Scientist: The target is the chemotaxis protein CheW from Planctomycetia, possibly a single domain of it.

Target sequence: MTTTTQTPAESKSSAAITLATFYVDNMLFGVNIDVVQEINRLSDVTEVPHSPSSVRGVINLRGEVVTVVDLRSLLGMKRREIESDCRCVVIHSQDELIGVLVDQIADTLSVPQSKIDPPPANIDGIEGQYFRGVHTLDSGVVILLDVQQLLEAN

Starting binder: PERYAEEMEKSLESLEKVVKRFFERAKDSESEEYKKEFEEFYEKVDLSLIEYFYNQFLLEILRL

Predicted complex (target, then binder):
Amino acid sequence: MTTTTQTPAESKSSAAITLATFYVDNMLFGVNIDVVQEINRLSDVTEVPHSPSSVRGVINLRGEVVTVVDLRSLLGMKRREIESDCRCVVIHSQDELIGVLVDQIADTLSVPQSKIDPPPANIDGIEGQYFRGVHTLDSGVVILLDVQQLLEAN
Amino acid sequence: PERYAEEMEKSLESLEKVVKRFFERAKDSESEEYKKEFEEFYEKVDLSLIEYFYNQFLLEILRL
Repeated sequence: MTTTTQTPAESKSSAAITLATFYVDNMLFGVNIDVVQEINRLSDVTEVPHSPSSVRGVINLRGEVVTVVDLRSLLGMKRREIESDCRCVVIHSQDELIGVLVDQIADTLSVPQSKIDPPPANIDGIEGQYFRGVHTLDSGVVILLDVQQLLEAN
Repeated sequence: PERYAEEMEKSLESLEKVVKRFFERAKDSESEEYKKEFEEFYEKVDLSLIEYFYNQFLLEILRL
């Protein structure tokens, strides 16, 4: 519940998207929930030889080999060991899948598209090549990720 | 039957795409050491795929 109306009738007029959101450290990120296939705990990750540090490896997702990237590393933060409280967000676009490792799943958000601002060039020293937009909440901001850029770069 | 064969083929294609993507990005992709490392990677993931499909086949035959 952000800037959308308190009345049910206004929800039809807002042209909203629903975001799946998640944390890396204290930063809140989101993607359109329609591109999220599933959210799992990571297990049986096979490391890819000579891969970039942001690539944790691949998983066998019901017969499909899916690359898993660490969002923390993509954003220039220190890589950390996979912990039991981490989650893998499996994202799809154009019949491609990518797993994105995050610290913690957060609530879904309904956001009017008119309330999504262009991303700044830089947030906290992190360049915005993976950002699609930002939305301001009373409690802070949510940073929308560019799913196509995530798929193409990894 | 036919469904499993098609699914296995798609699974192998997904593995081959990943290997190709990362091997071609490797700094010294013509090195015999790199080729051996990627062959070991391929074999490890291929085994995981084979085990997955074998288990799916058993579950259907045994109706578990």

Colleague: Every structure and outcome here is a computed prediction, with no experiment to confirm it.

Scientist: What do the binder edits Ser11Asp and Leu49Tyr do?

Colleague: The variant is predicted to bind much more weakly, with no reliable pose. In the starting binder, Ser11 hydrogen-bonds to the backbone of target Gly63, and Leu49 packs against target Gly63 and Val65. Added charge or bulk may fit poorly so near the backbone.

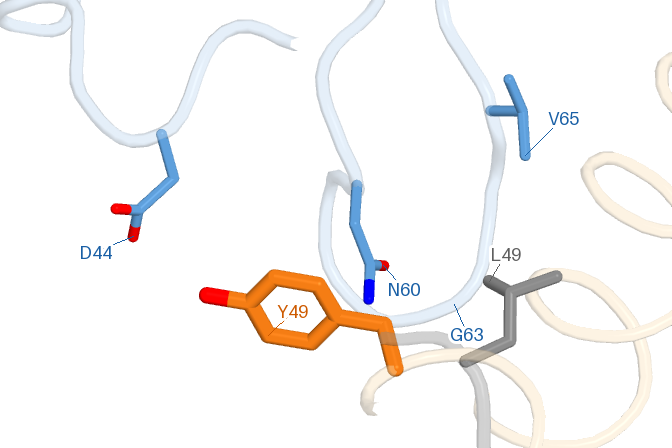
Leu49Tyr, overlaid on the earlier pose, near target Asn60, Gly63 and Val65, with the old side chain gray, the new one orange and target residues blue. The close-ups each come from a single predicted structure, whose polar contacts are dashed; some don't hold up in repeat predictions, and the text doesn't count them.

Scientist: And Tyr34Glu, Phe38Ile and Leu49Met?

Colleague: Predicted binding is far weaker, and the placement is uncertain. The edits remove the rings lying against target His50 and Pro49, along with the leucine beside target Val65. Their effects can't be separated.

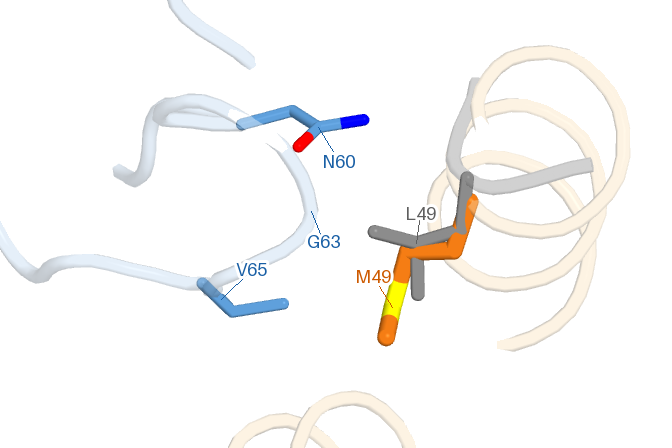
Leu49Met beside target Asn60, Gly63 and Val65.

Scientist: How about Phe41Leu with Val45Ile, both in helix 2?

Colleague: That pair is predicted to bind much more weakly. Phe41 spans target Thr46 through Pro49 and reaches Val58, whereas leucine keeps only Val48 and Pro49. Ile45 still touches target Thr46 but trades Val65 for Val58. The larger neighbor apparently can't make up for the missing ring.

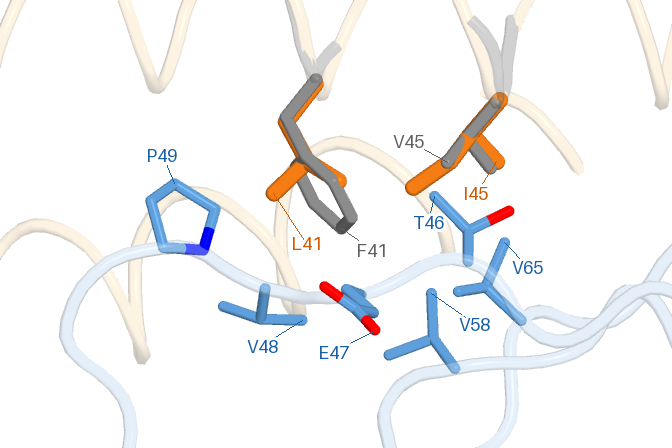
Phe41Leu and Val45Ile among target Thr46 to Pro49, Val58 and Val65.

Scientist: What about Phe22Leu, Tyr34Gln and Phe41Leu?

Colleague: Much weaker binding is predicted, without a dependable pose. Phe22, in helix 1, covers target Val48, Ser51, Pro52, Val55 and Thr67. Losing it alongside the other rings probably leaves this largely nonpolar patch poorly filled.

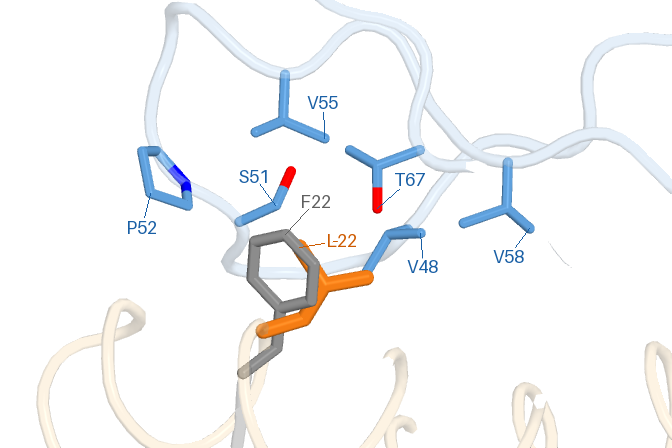
Phe22Leu near target Val48, Ser51, Pro52, Val55 and Thr67.

Scientist: Next are Arg21Asn, Phe41Ala and Leu49Tyr.

Colleague: They are predicted to bind far more weakly, and no clear pose emerges. Arg21 hydrogen-bonds to the backbone of target Leu151 and Asn154, which the shorter asparagine may not reach. Alanine also offers little of Phe41's packing surface.

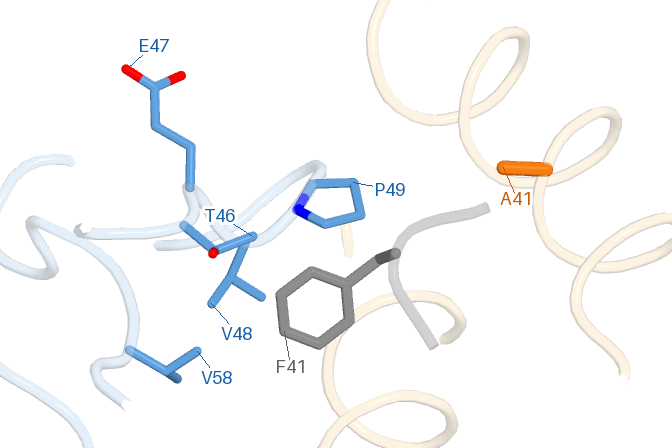
Phe41Ala, overlaid on the earlier pose, by target Thr46 to Pro49 and Val58.

Scientist: What happens with Arg21Gln and Tyr52Glu?

Colleague: The prediction is much weaker binding, with the pose unresolved. Glutamine lacks arginine's reach and charge, while glutamate removes the ring resting on target Arg62 and Gly63. A possible attraction to that target arginine doesn't rescue the pair.

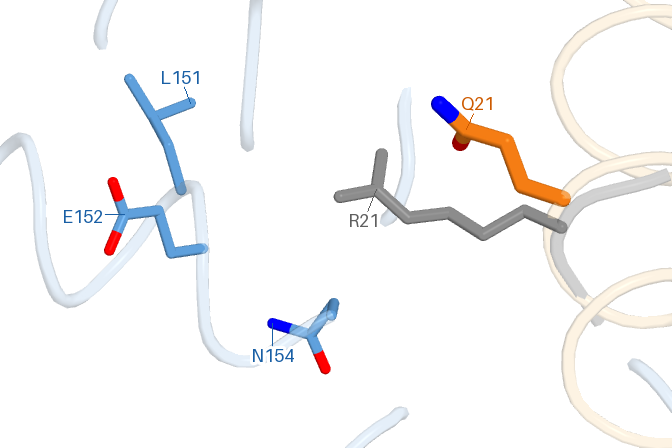
Arg21Gln beside target Leu151, Glu152 and Asn154.

Scientist: And Val18Ile with Tyr34Val?

Colleague: This design is predicted to bind more tightly and becomes the current lead. Ile18 keeps target Val65 and adds Val58, plausibly filling more nonpolar space. Val34 still touches target His50, now joined by binder Ala26. The gain belongs to the pair, and comes despite binder Ser14 losing its hydrogen bond to target Val65's backbone and Phe22 losing target Thr67.

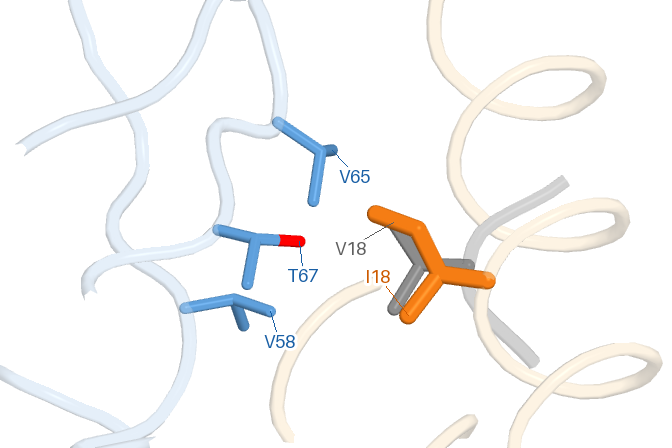
Val18Ile near target Val58, Val65 and Thr67.

Scientist: On that lead, what do Arg21His and Tyr52Gln do?

Colleague: They are predicted to bind more weakly. His21 keeps the hydrogen bond to target Asn154's backbone but loses the packing there. Gln52 still touches target Arg62 and bonds to Asn60, yet gives up tyrosine's bond to the Arg62 backbone and its contact with Gly63. Hydrogen bonds alone may not replace that packing.

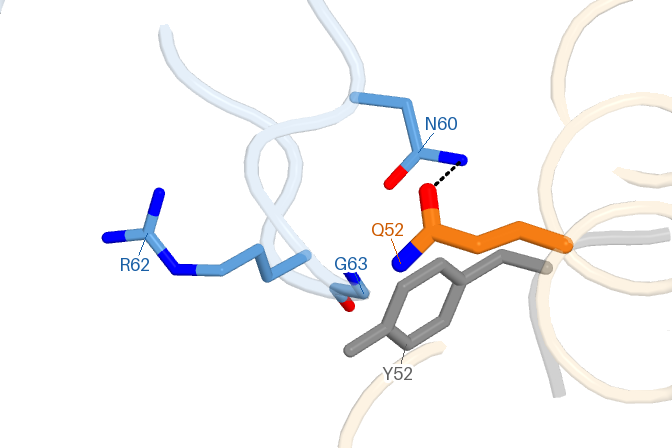
Tyr52Gln beside target Asn60, Arg62 and Gly63.

Scientist: How do Ser14Arg, Val34Ile and Ile50Val fare?

Colleague: Predicted binding is about the same, so the current lead stays. Arg14 packs against target Val65, which serine only grazes, and Ile34 keeps target His50. Binder position 50 has no lasting target contact either way. The extra contact brings no evident net gain.

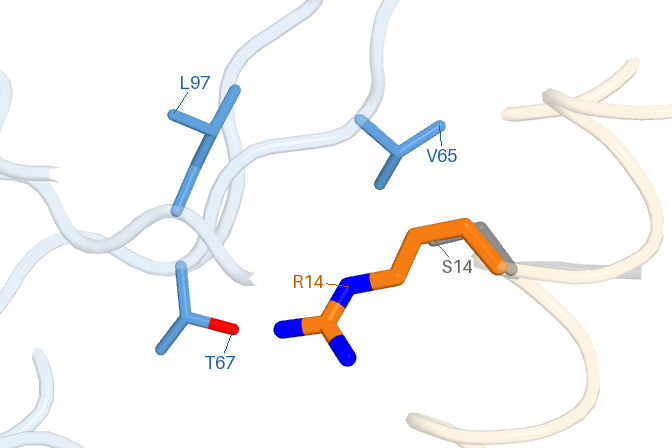
Ser14Arg near target Val65, Thr67 and Leu97.

Scientist: What about Glu13Lys, Ser14Gln and Ala26Val?

Colleague: Together they are predicted to bind more tightly, and all carry forward into the current lead. Position 13 stays clear of the target, position 14 still just brushes target Val65, and loop position 26 still meets target His50. Valine may cover that ring better, but the contacts don't explain the gain.

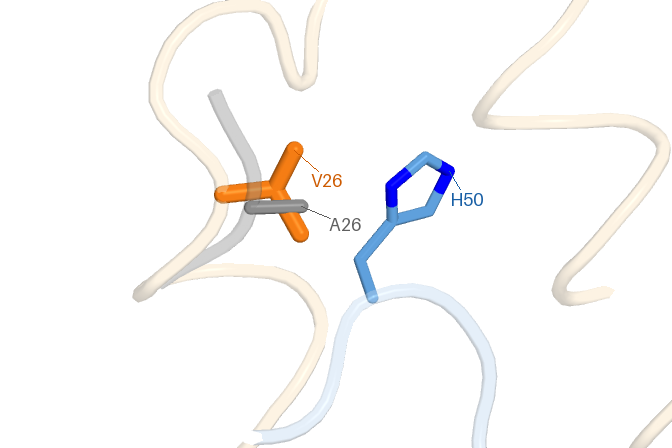
Ala26Val beside target His50.

Scientist: Then Phe22Ser, Glu37Thr and Val45Gln?

Colleague: Far weaker binding is expected, with no trustworthy pose. Polar side chains replace Phe22, against target Val48 and Val55, and Val45, against target Thr46 and Val65. Burying them would likely be costly. Threonine may also be too short for Glu37's hydrogen bond to target His50.

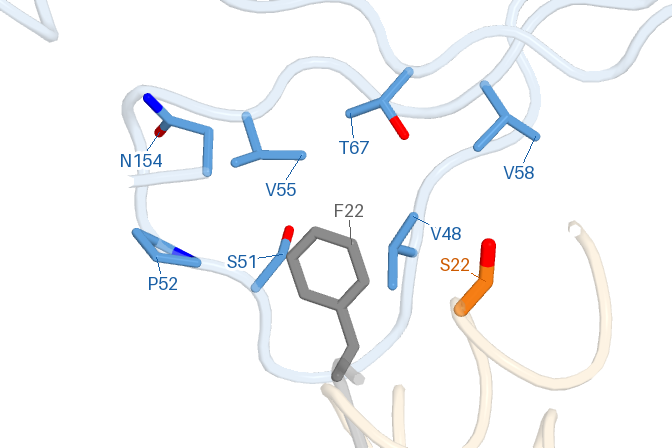
Phe22Ser, overlaid on the earlier pose, near target Val48, Ser51 and Val55.

Scientist: And the nonpolar set Phe22Val, Val45Ala and Leu49Ile?

Colleague: It is predicted to bind more weakly, in a shifted pose. Val22 meets target His50 and Ser51 but loses Val48 and Val55, and Ala45 scarcely reaches target Thr46. Ile49 picks up target Val58, Ile59 and Asn60, while binder Ser11 loses its bond to target Gly63. Shape seems to matter as well as hydrophobicity.

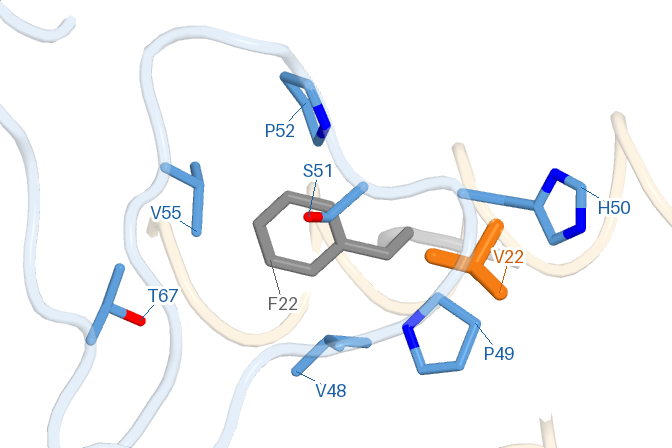
Phe22Val near target Val48, His50, Ser51 and Val55.

Scientist: What do Leu15Val, Phe38Trp and Leu49Asn give?

Colleague: A variant predicted to bind much more weakly, with no settled placement. Leu15 only skims target Val65. Tryptophan may crowd target Pro49, where Phe38 rests, and asparagine puts a polar group at Leu49's nonpolar contact.

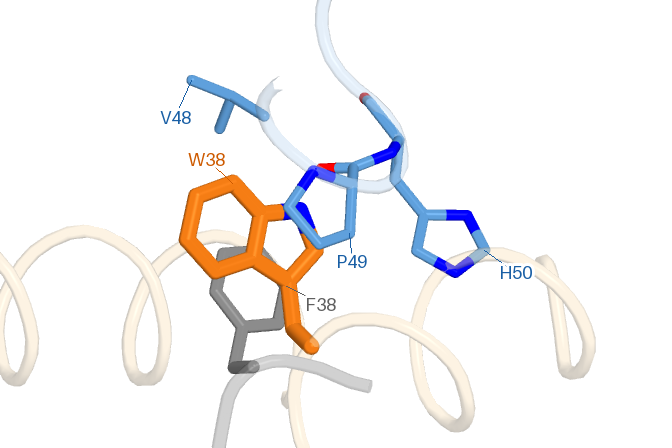
Phe38Trp, overlaid on the earlier pose, by target Val48, Pro49 and His50.

Scientist: How about Arg25Pro with Leu49His?

Colleague: Binding is predicted to be far weaker, and the pose is unreliable. Arg25 hardly meets target Ala153 and Asn154, but proline could distort helix 1. Histidine, meanwhile, may suit target Gly63 and Val65 less well than leucine.

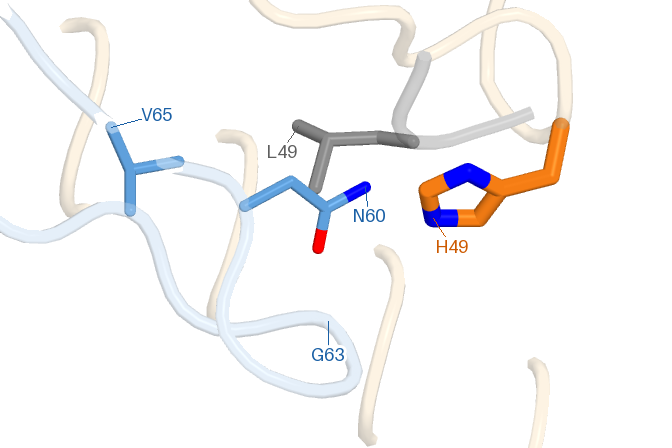
Leu49His, overlaid on the earlier pose, by target Asn60, Gly63 and Val65.

Scientist: And Arg21Trp, Val26Tyr and Val34Leu?

Colleague: These are predicted to bind much more weakly, leaving the placement in doubt. Tryptophan may not reproduce arginine's bond to target Asn154, and the larger residues at 26 and 34 could crowd target His50.

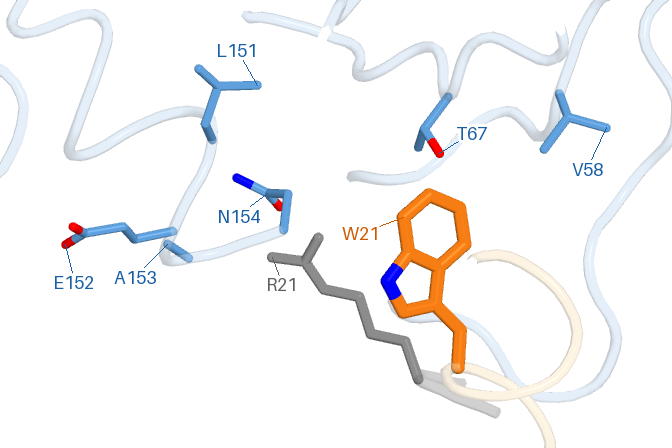
Arg21Trp, overlaid on the earlier pose, near target Leu151 to Asn154.

Scientist: What happens with Leu15Val, Phe41Lys and Val45Ile?

Colleague: Much weaker binding is the prediction, with no convincing pose. Lysine puts a charge where Phe41 covers target Val48, Pro49 and Val58. That is a likely cause, though both accompanying edits, near target Val65, also appear in other weakened variants.

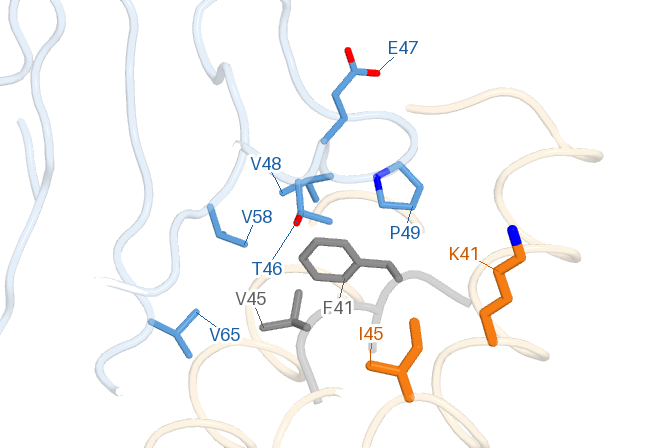
Phe41Lys and Val45Ile, overlaid on the earlier pose, among target Thr46 to Pro49, Val58 and Val65.

Scientist: And Phe22Leu with Arg25Gln?

Colleague: The pair is predicted to bind more weakly. Leu22 keeps target Val48 but loses Ser51 and Val55, while position 25 remains marginal, near target Ala153. Binder Ile18 also loses target Val58, though Val45 gains it. The ring's lost reach seems the likelier explanation.

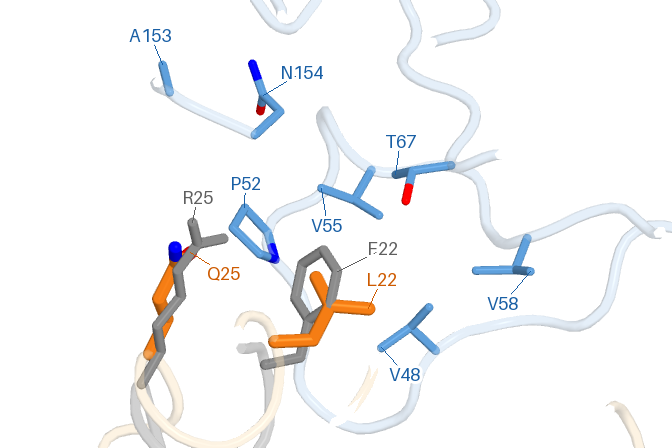
Phe22Leu and Arg25Gln near target Val48, Val55, Ala153 and Asn154.

Scientist: What about Pro1Met and Ile18Val?

Colleague: Essentially no change in binding is predicted, and the current lead stays. Position 1 makes no steady target contact. Val18 keeps target Val58 but loses Val65, which binder Gln14 picks up while hydrogen-bonding to target Glu64. That may compensate, so isoleucine doesn't look essential here.

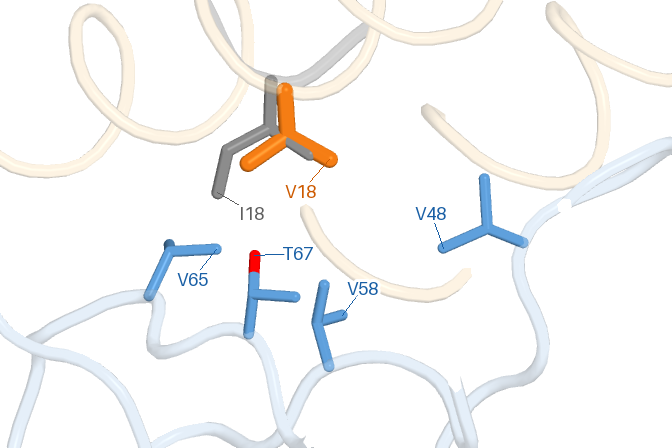
Ile18Val near target Val48, Val58, Val65 and Thr67.

Scientist: And Arg21Phe, Glu37Asp and Phe41Ile?

Colleague: They are predicted to bind far more weakly, without a credible pose. Phenylalanine's side chain can't hydrogen-bond to target Asn154, aspartate may fall short of target His50, and isoleucine lacks the broad face that Phe41 lays across target Thr46 to Pro49.

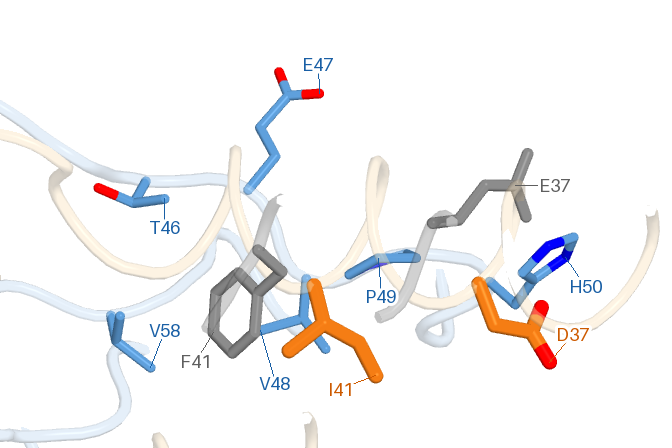
Phe41Ile and Glu37Asp, overlaid on the earlier pose, by target Thr46 to His50 and Val58.

Scientist: Which design comes out best overall?

Colleague: The one carrying Glu13Lys, Ser14Gln, Val18Ile, Ala26Val and Tyr34Val. It is predicted to bind more tightly than the start, with a confidently modelled interface.

Final binder: PERYAEEMEKSLKQLEKIVKRFFERVKDSESEEVKKEFEEFYEKVDLSLIEYFYNQFLLEILRL

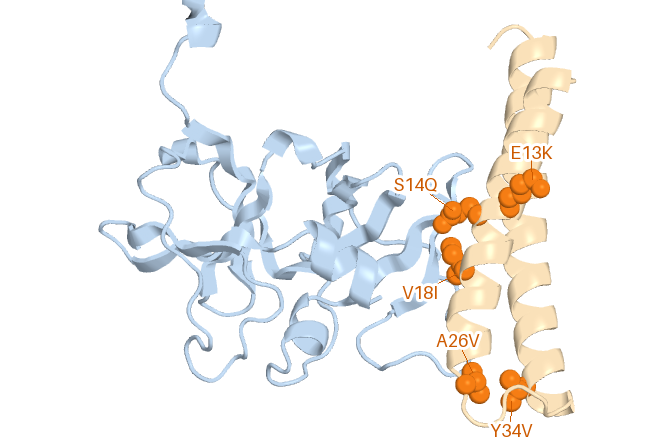
The final complex, with the target pale blue, the binder pale orange and side chains that differ from the start as orange spheres.

Scientist: So what does this target want from a binder?

Colleague: The predictions favor broad aromatic rings at binder positions 22 and 41, over the nonpolar patch around target Val48, with Phe38 against target Pro49. They favor compact aliphatic residues near target Val58 and Val65: isoleucine or valine at 18, valine at 45 and leucine at 49. Around target His50, they favor Glu37's hydrogen bond and modest nonpolar side chains at 26 and 34.

At the edges, the preferred design keeps Arg21 bonding to target Asn154, Ser11 to Gly63, Ser48 to Asn60 and Tyr52 to Arg62. Binder positions 1, 13, 14 and 50 look more tolerant.

The predictions argue against shrinking the central rings, putting polar groups into the nonpolar contacts, replacing Arg21 or Leu49, and introducing helical proline. Because every trial combines edits, each single-position preference remains an inference.